# Fitting a helical minibinder to a DUF6916 protein

Beta strands offer a binder two kinds of chemistry: greasy side chains that can be covered, and polar groups that need hydrogen-bond partners once water is displaced. A site on the DUF6916 family protein from Oceanicaulis presents both to a 66-residue helical minibinder.

Target sequence: MTTIEKLTADIFKPLVGETFDMEGRSLTLKTVSEGKAPTPSLPTPFTLEFSGPEDFHPMSAYALSHDAIGSHDLLIHRVGPSDEPLFQIIFG

Starting binder: SKLSKKEAEKMYEFLKREAEEKGNIFARQAVIIYDQMKESGKYSEEELVDSMNDIRDAFLKEEAKQ

This is the structural model for those sequences.
């Protein structure tokens, strides 16, 4: 099982377009965006953006799962204000 | 149960300490989200406080799993 500390952008990049399960809801990974690490010794920060259900407005921890990563409790939030049902998970 | 502005600021500082001193990954995620919301300029002060209410509730839910 991969720990949250070992999740990297490179693990997620090949999964763009794939569907993840979030406690019975389907989220589709749309983008992986990398930032710049504050120092060379820290992991590169990145953000995942998913599409998902239109009537769901989370700001909470949910179990997100996919065969490639297992299951991880992650803070997931709806990006707003927007008509698109976009959700972010931030790894900083 | 709803945080005042001052209580939201204290919760933010608490989360920063949890992230920095204890390596709490959820707290680090929460601080980053909150900072991005502030920096975006798209949210009123009231909306930011409301977001911190949700973040606090999520933090407590996650702590209960430990």
């Amino acid at each position: 099982m991969t720990t949250i500390e070992k999740l990297t952008a490179d693990i997620f990049k090949p999964l763009v377009g794939e569907t993840f399960d979030m406690e019975g809801r389907s989220l589709t990974l749309k983008t992986v965006s990398e930032g710049k690490a504050p120092t060379p010794s820290l992991p590169t920060p990145f953000t995942l953006e998913f599409s998902g259900p239109e009537d769901f407005h989370p700001m909470s921890a949910y179990a997100l799962s996919h065969d490639a990563i297992g299951s991880h409790d992650l803070l997931i939030h709806r990006v707003g204000p927007s008509d698109e049902p976009l959700f972010q998970i931030i790894f900083g | 149960s709803k945080l005042s502005k001052k209580e939201a600021e204290k919760m933010y500082e608490f989360l920063k300490r949890e992230a920095e001193e204890k390596g709490n990954i959820f707290a680090r995620q929460a601080v980053i989200i909150y900072d991005q919301m502030k920096e975006s300029g798209k949210y009123s002060e009231e909306e930011l406080v409301d977001s911190m209410n949700d973040i606090r509730d999520a933090f407590l839910k996650e702590e209960a799993k430990q």

The target's strands carry hydrophobic M59, A61, L75 and I90 alongside polar S60, D73, H77 and R78, while a loop supplies G80 and P81. All structures and binding effects here are computed predictions, with no experimental measurements behind them. Each mutant is made from, and compared with, the best design so far, called the parent sequence. Mutations always belong to the binder.

## Q29F+I32F

Problem: Does binding get worse or better with Q29F+I32F in helix 2?

Solution: Worse, the prediction says. In the parent, Q29 hydrogen-bonds to the target backbone at L75 and I90, while I32 rests against target I90 and G92. The mutant cannot be placed reliably. Two rigid rings may crowd this surface, but their effects cannot be separated.

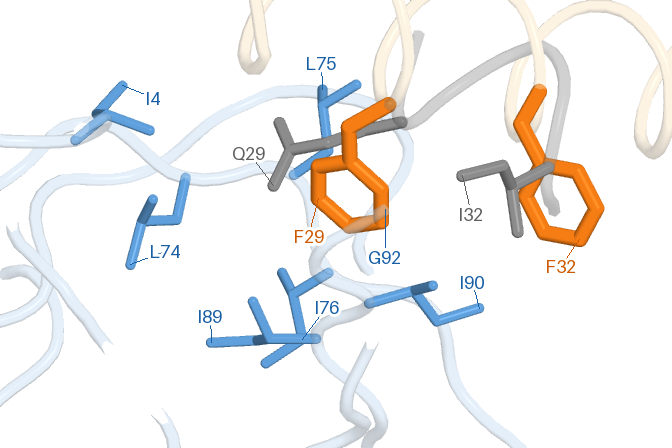
Q29F+I32F near target L75, I90 and G92, with old side chains gray, new ones orange and target residues blue. Each close-up shows one of several predicted models, with close polar atoms joined by dashes; the discussion ignores those that don't recur across predictions.

## A30V+E62M

Problem: Would you expect A30V+E62M to help this binder engage the target?

Solution: No, predicted engagement is about the same. On helix 2, valine packs against target L75, which alanine only grazed. On helix 3, methionine removes a negative charge near target D73 and meets target A61. These seemingly favorable contacts do not explain the lack of gain, and the parent sequence stays.

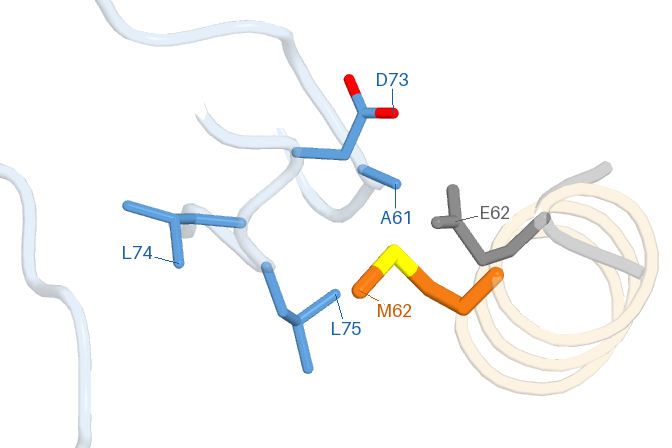
E62M beside target A61, D73 and L75.

## I25E

Problem: What is the verdict on I25E in helix 2?

Solution: Detrimental, as modelled. Binder I25 lies against target I4 and E5, whereas the mutant has no dependable binding position. Glutamate is costly to remove from water and may also be repelled by E5.

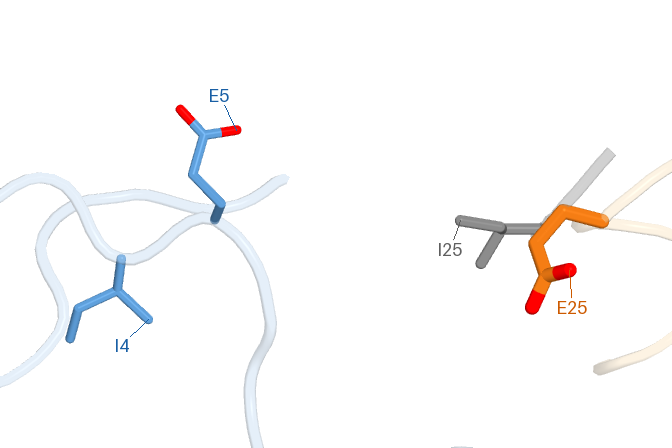
I25E beside target I4 and E5.

## M37F+K65F

Problem: Is binding worse or better with M37F+K65F?

Solution: It is expected to be worse. Binder M37 in helix 2 skims target M59, and K65 in helix 3 forms a salt bridge with target D73. Phenylalanine cannot supply that charge pairing, but with two mutations and an uncertain complex, the cause remains open.

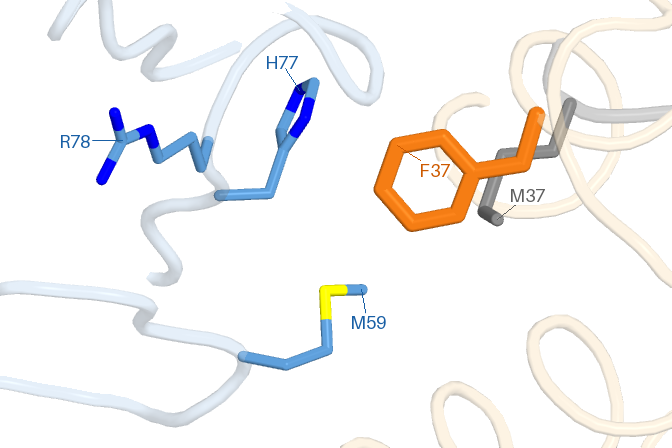
M37F near target M59, H77 and R78.

## Q29W

Problem: Should Q29W help the binder engage?

Solution: No, it is predicted to hinder engagement. Tryptophan replaces the slim amide that bonds to the backbone of target L75 and I90, and no convincing arrangement emerges. Together with the earlier phenylalanine mutant, this suggests that aromatic bulk fits poorly at position 29.

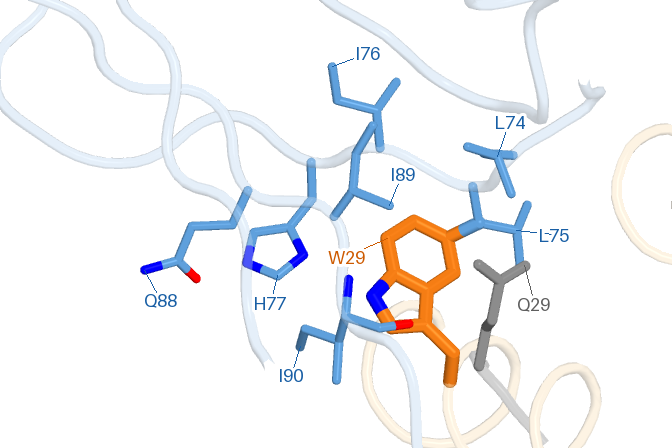
Q29W among target L75, H77, Q88 and I90.

## A30L+V49I

Problem: What is the verdict on A30L+V49I?

Solution: Highly beneficial in the prediction, so this becomes the parent sequence. Binder L30 reaches from helix 2 to pack against target L75, while I49 in helix 3, like the valine before it, makes no lasting target contact.

Elsewhere, binder A58 gains packing against target M59, while I25, Q29 and I32 lose theirs against target I4, L75 and G92, respectively. Leucine's extra reach over alanine or valine may reseat the helix, although I49 could contribute through the binder's own fold.

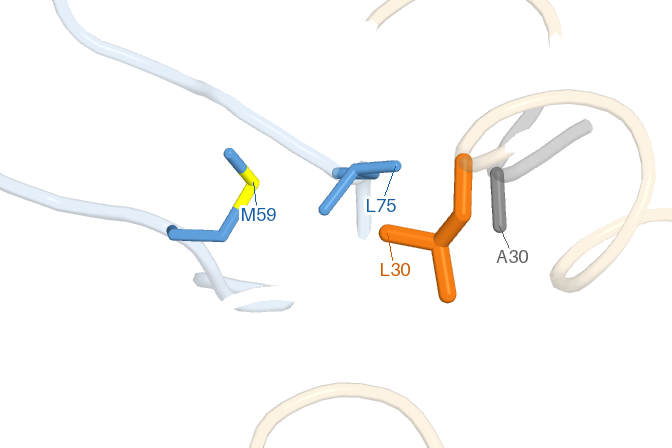
A30L beside target M59 and L75.

## Q29L

Problem: Does Q29L make binding worse or better?

Solution: Far worse, by prediction. Binder Q29 still hydrogen-bonds to the backbone of target I90, which a leucine side chain cannot do, and the mutant finds no well-defined placement. In this parent, nothing appears to compensate for the lost bond.

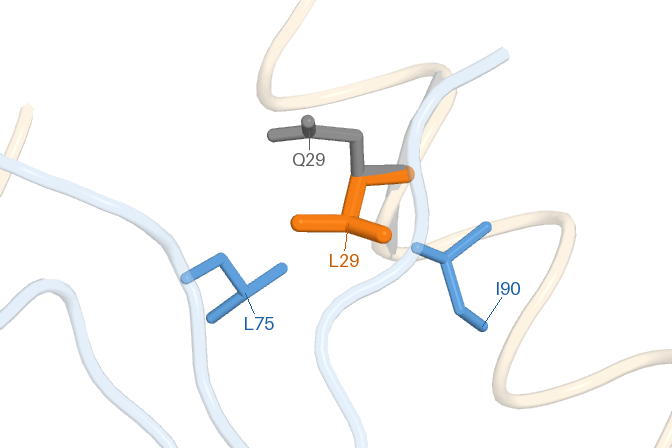
Q29L laid onto the parent's pose, near target L75 and I90.

## E62W

Problem: Would you expect E62W in helix 3 to aid engagement?

Solution: No, computed engagement falls sharply. Binder E62 only brushes target A61 in this parent, and the mutant's position is unresolved. A large ring may be awkward at the interface rim, but so faint a contact does not explain the loss.

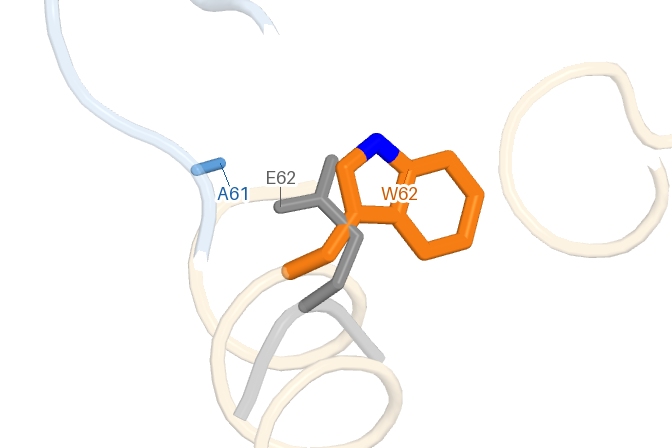
E62W beside target A61.

## I32L+Q36H

Problem: What is the verdict on I32L+Q36H in helix 2?

Solution: Strongly detrimental, as predicted by the calculation. Binder I32 sits against target I90, and Q36 lightly touches target Q88 and I90. The mutant yields no trustworthy complex. Leucine keeps the hydrophobicity but moves the branch point, so shape may matter, though the histidine could equally be responsible.

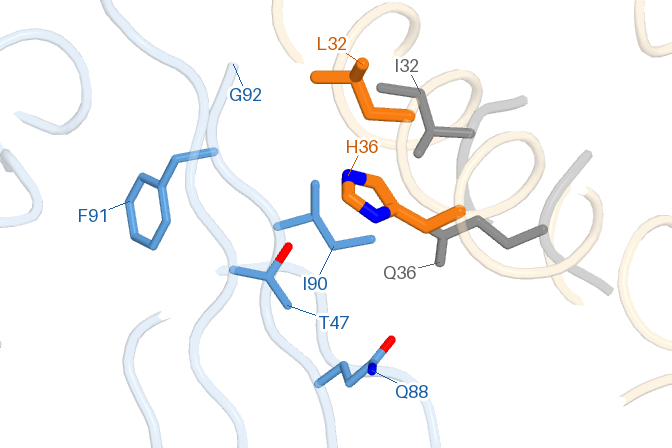
I32L+Q36H near target Q88, I90 and G92.

## Q29R+K61A

Problem: Does binding weaken or strengthen with Q29R+K61A?

Solution: It is predicted to weaken greatly. Arginine puts a long, charged group where glutamine bonds to the backbone of target I90. Alanine shortens a helix 3 lysine that just reaches target S60. Burying the new charge may be costly, but without a credible docking arrangement neither mutation can be singled out.

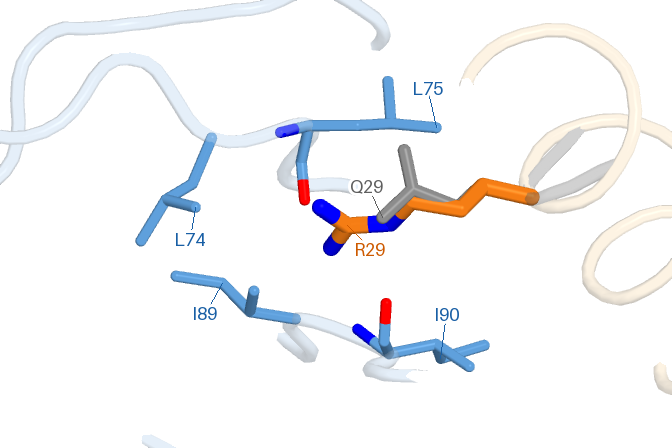
Q29R laid onto the parent's pose, near target L75 and I90.

## Q29L+M37K

Problem: Would you expect Q29L+M37K to help engagement?

Solution: Yes, it is predicted to help, and both mutations enter the parent sequence. Binder L29 trades the backbone hydrogen bond for hydrophobic packing against target L75 and I90. Farther along helix 2, K37 grazes target R78, whereas M37 had no persistent contact.

Q29L alone fares far worse in the same parent, so M37K makes the difference when leucine is present. Its faint contact hardly explains the rescue, and its effect without Q29L is untested.

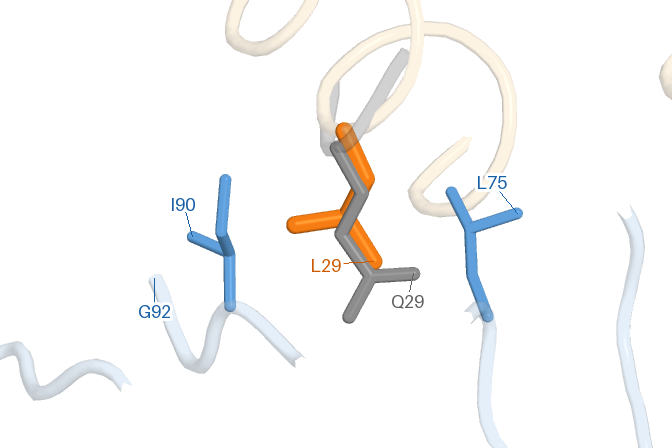
Q29L near target L75, I90 and G92.

## R28M+L30M

Problem: What is the verdict on R28M+L30M in helix 2?

Solution: Very detrimental in the model. Binder position 28 loses its glancing contact with target G92, and M30 only skims target L75. Binder D54 also stops packing against target M59, and K61 loses the hydrogen bond it makes to target S60 in this parent. Flexible methionine may cover L75 less well than branched leucine, though R28M could share the blame.

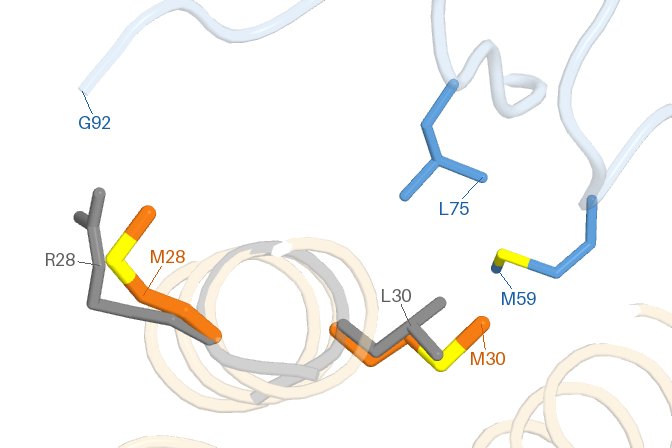
R28M+L30M near target M59, L75 and G92.

## S51V

Problem: Is binding worse or better with S51V in helix 3?

Solution: Better, according to the prediction, and the parent sequence takes up V51. Serine has no stable target contact, while valine lightly meets target M59. Binder K37 also gains a hydrogen bond to the backbone of target R78. A small nonpolar group beside M59 may settle the helices into a position that permits this bond.

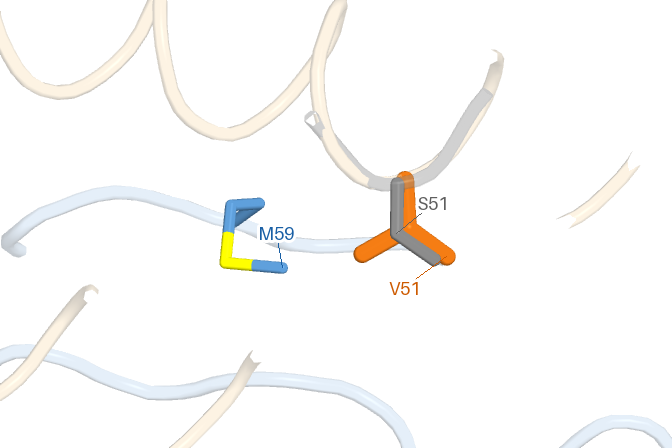
S51V beside target M59.

## K10E+K37R

Problem: Should K10E+K37R improve engagement?

Solution: No, it is expected to hinder it severely. Binder R37 keeps the bond to the backbone of target R78 and adds one to target H77, but binder K61 loses its bond to target S60. Position 10 in helix 1 has no steady target contact with either charge. Arginine may shift the binder, or the charge reversal may disturb its fold.

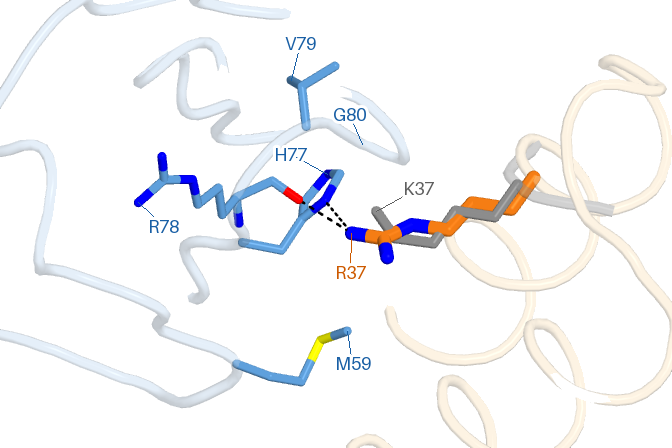
K37R near target H77, R78 and G80.

## F26R+K65R

Problem: What is the verdict on F26R+K65R?

Solution: Strongly detrimental to predicted binding. Binder F26 in helix 2 covers target L75, whereas R26 merely brushes target A61, D73 and L75. Binder R65 turns a marginal contact with D73 into a salt bridge, but K61's bond to target S60 disappears. The charge pair probably cannot repay the lost packing.

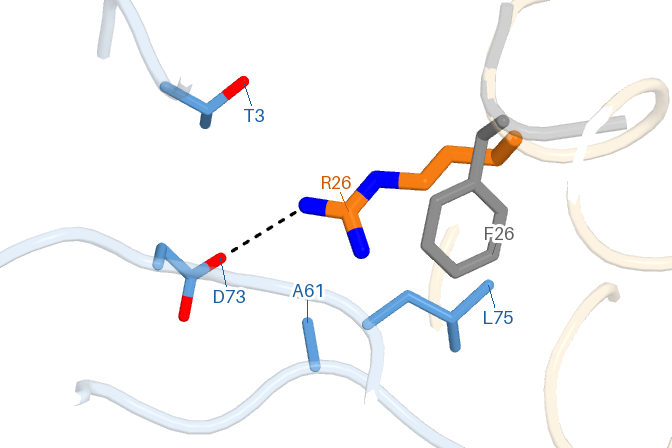
F26R near target A61, D73 and L75.

## F26N

Problem: Does binding get worse or better with F26N?

Solution: Much worse, as computed. Small, polar asparagine makes no sustained contact where phenylalanine lay against target L75, and binder K61 again lets go of target S60. This single mutation supports the inference that position 26 needs a substantial nonpolar surface.

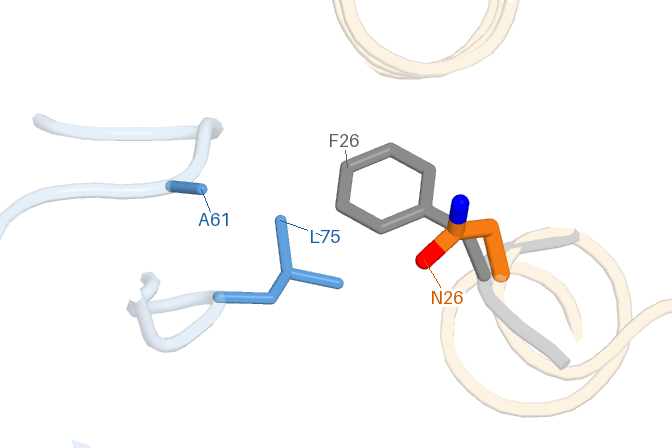
F26N beside target A61 and L75.

## K42E

Problem: Would you expect the loop mutation K42E to help?

Solution: No, modelled engagement seems unaffected, and the parent keeps K42. Both side chains lean on target P81. The contact probably uses their hydrocarbon stems, leaving the charge at the tip unimportant.

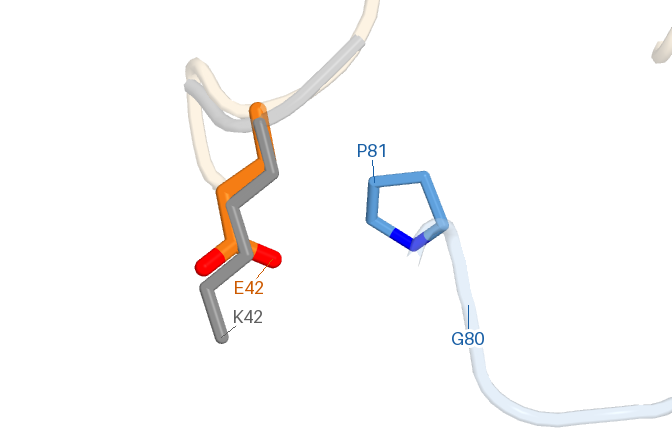
K42E beside target G80 and P81.

## I33L+K37H

Problem: What is the verdict on I33L+K37H in helix 2?

Solution: Very detrimental, by prediction. Binder I33 nestles among target M59, L75 and H77, and K37 bonds to the backbone of target R78. How the mutant would sit is unclear. Altered branching may spoil the central fit, histidine may be too short to reach the backbone, or both.

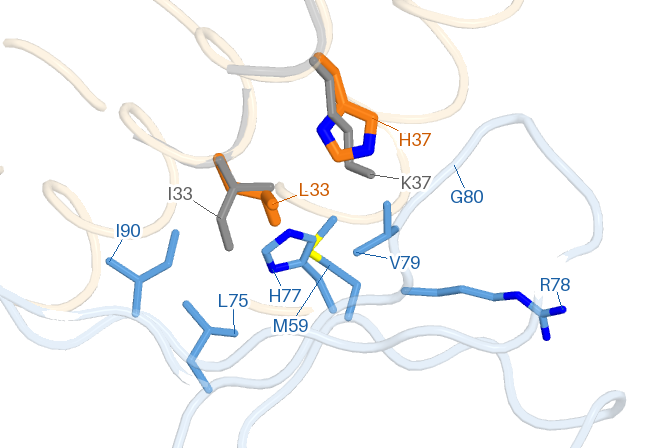
I33L+K37H laid onto the parent's pose, near target M59, L75, H77 and R78.

## K37F+Y43F

Problem: Does K37F+Y43F leave binding worse or better?

Solution: Far worse, the model suggests. Binder F37 packs against target H77 but cannot bond to the backbone of target R78. In the binder's loop, Y43 bonds to the backbone of target G80 and lies against G80 and P81, whereas F43, lacking the hydroxyl, only grazes G80. Binder K61's bond to target S60 also goes. This region seems to favor polar tips, though neither mutation is tested alone.

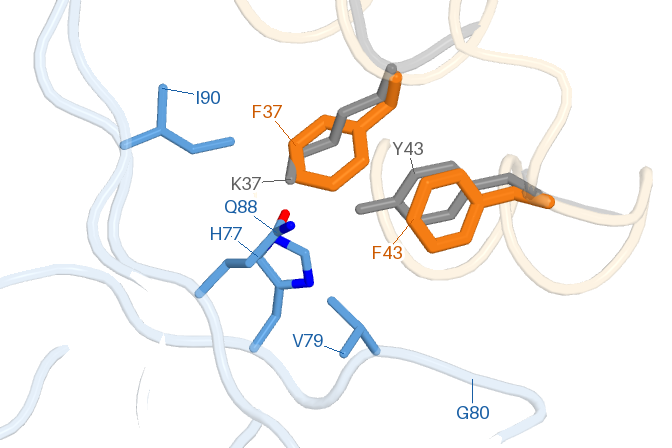
K37F+Y43F near target H77, V79 and G80, with the parent binder laid onto the mutant's pose.

## What this target wants from a binder

The best design carries Q29L+A30L+M37K+V49I+S51V. It is predicted to bind far better than the start, and its interface is modelled with confidence.

Final binder: SKLSKKEAEKMYEFLKREAEEKGNIFARLLVIIYDQKKESGKYSEEELIDVMNDIRDAFLKEEAKQ

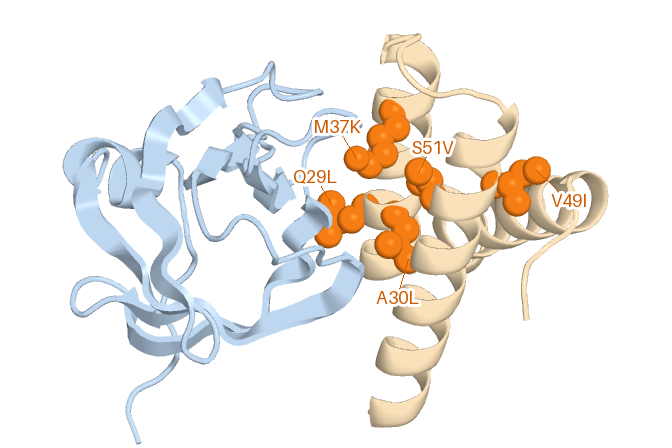
The final complex, with the target pale blue, the binder pale orange and the side chains of Q29L+A30L+M37K+V49I+S51V as orange spheres.

The predictions favor a closely fitted hydrophobic face on helix 2. Binder F26, L29, L30 and I33 gather around target L75, with L29 and I32 covering target I90. Target M59 is met by binder I33 and by D54, I55 and A58 of helix 3, and valine is preferred to serine nearby at position 51.

Around this core, they favor hydrogen-bonding side chains: binder K37 and Y43 for the target backbone at R78 and G80, and binder K61 for target S60. Leucine at position 29 is favored with K37 but not with M37, while position 42 accepts either charge.

They argue against polar replacements for F26 and aromatic bulk at positions 29 and 62. Even conservative swaps at 30, 32, 33 and 37 deserve caution, although that evidence comes from paired mutations. An added salt bridge or hydrogen bond is not expected to be enough if it comes at the cost of the existing fit.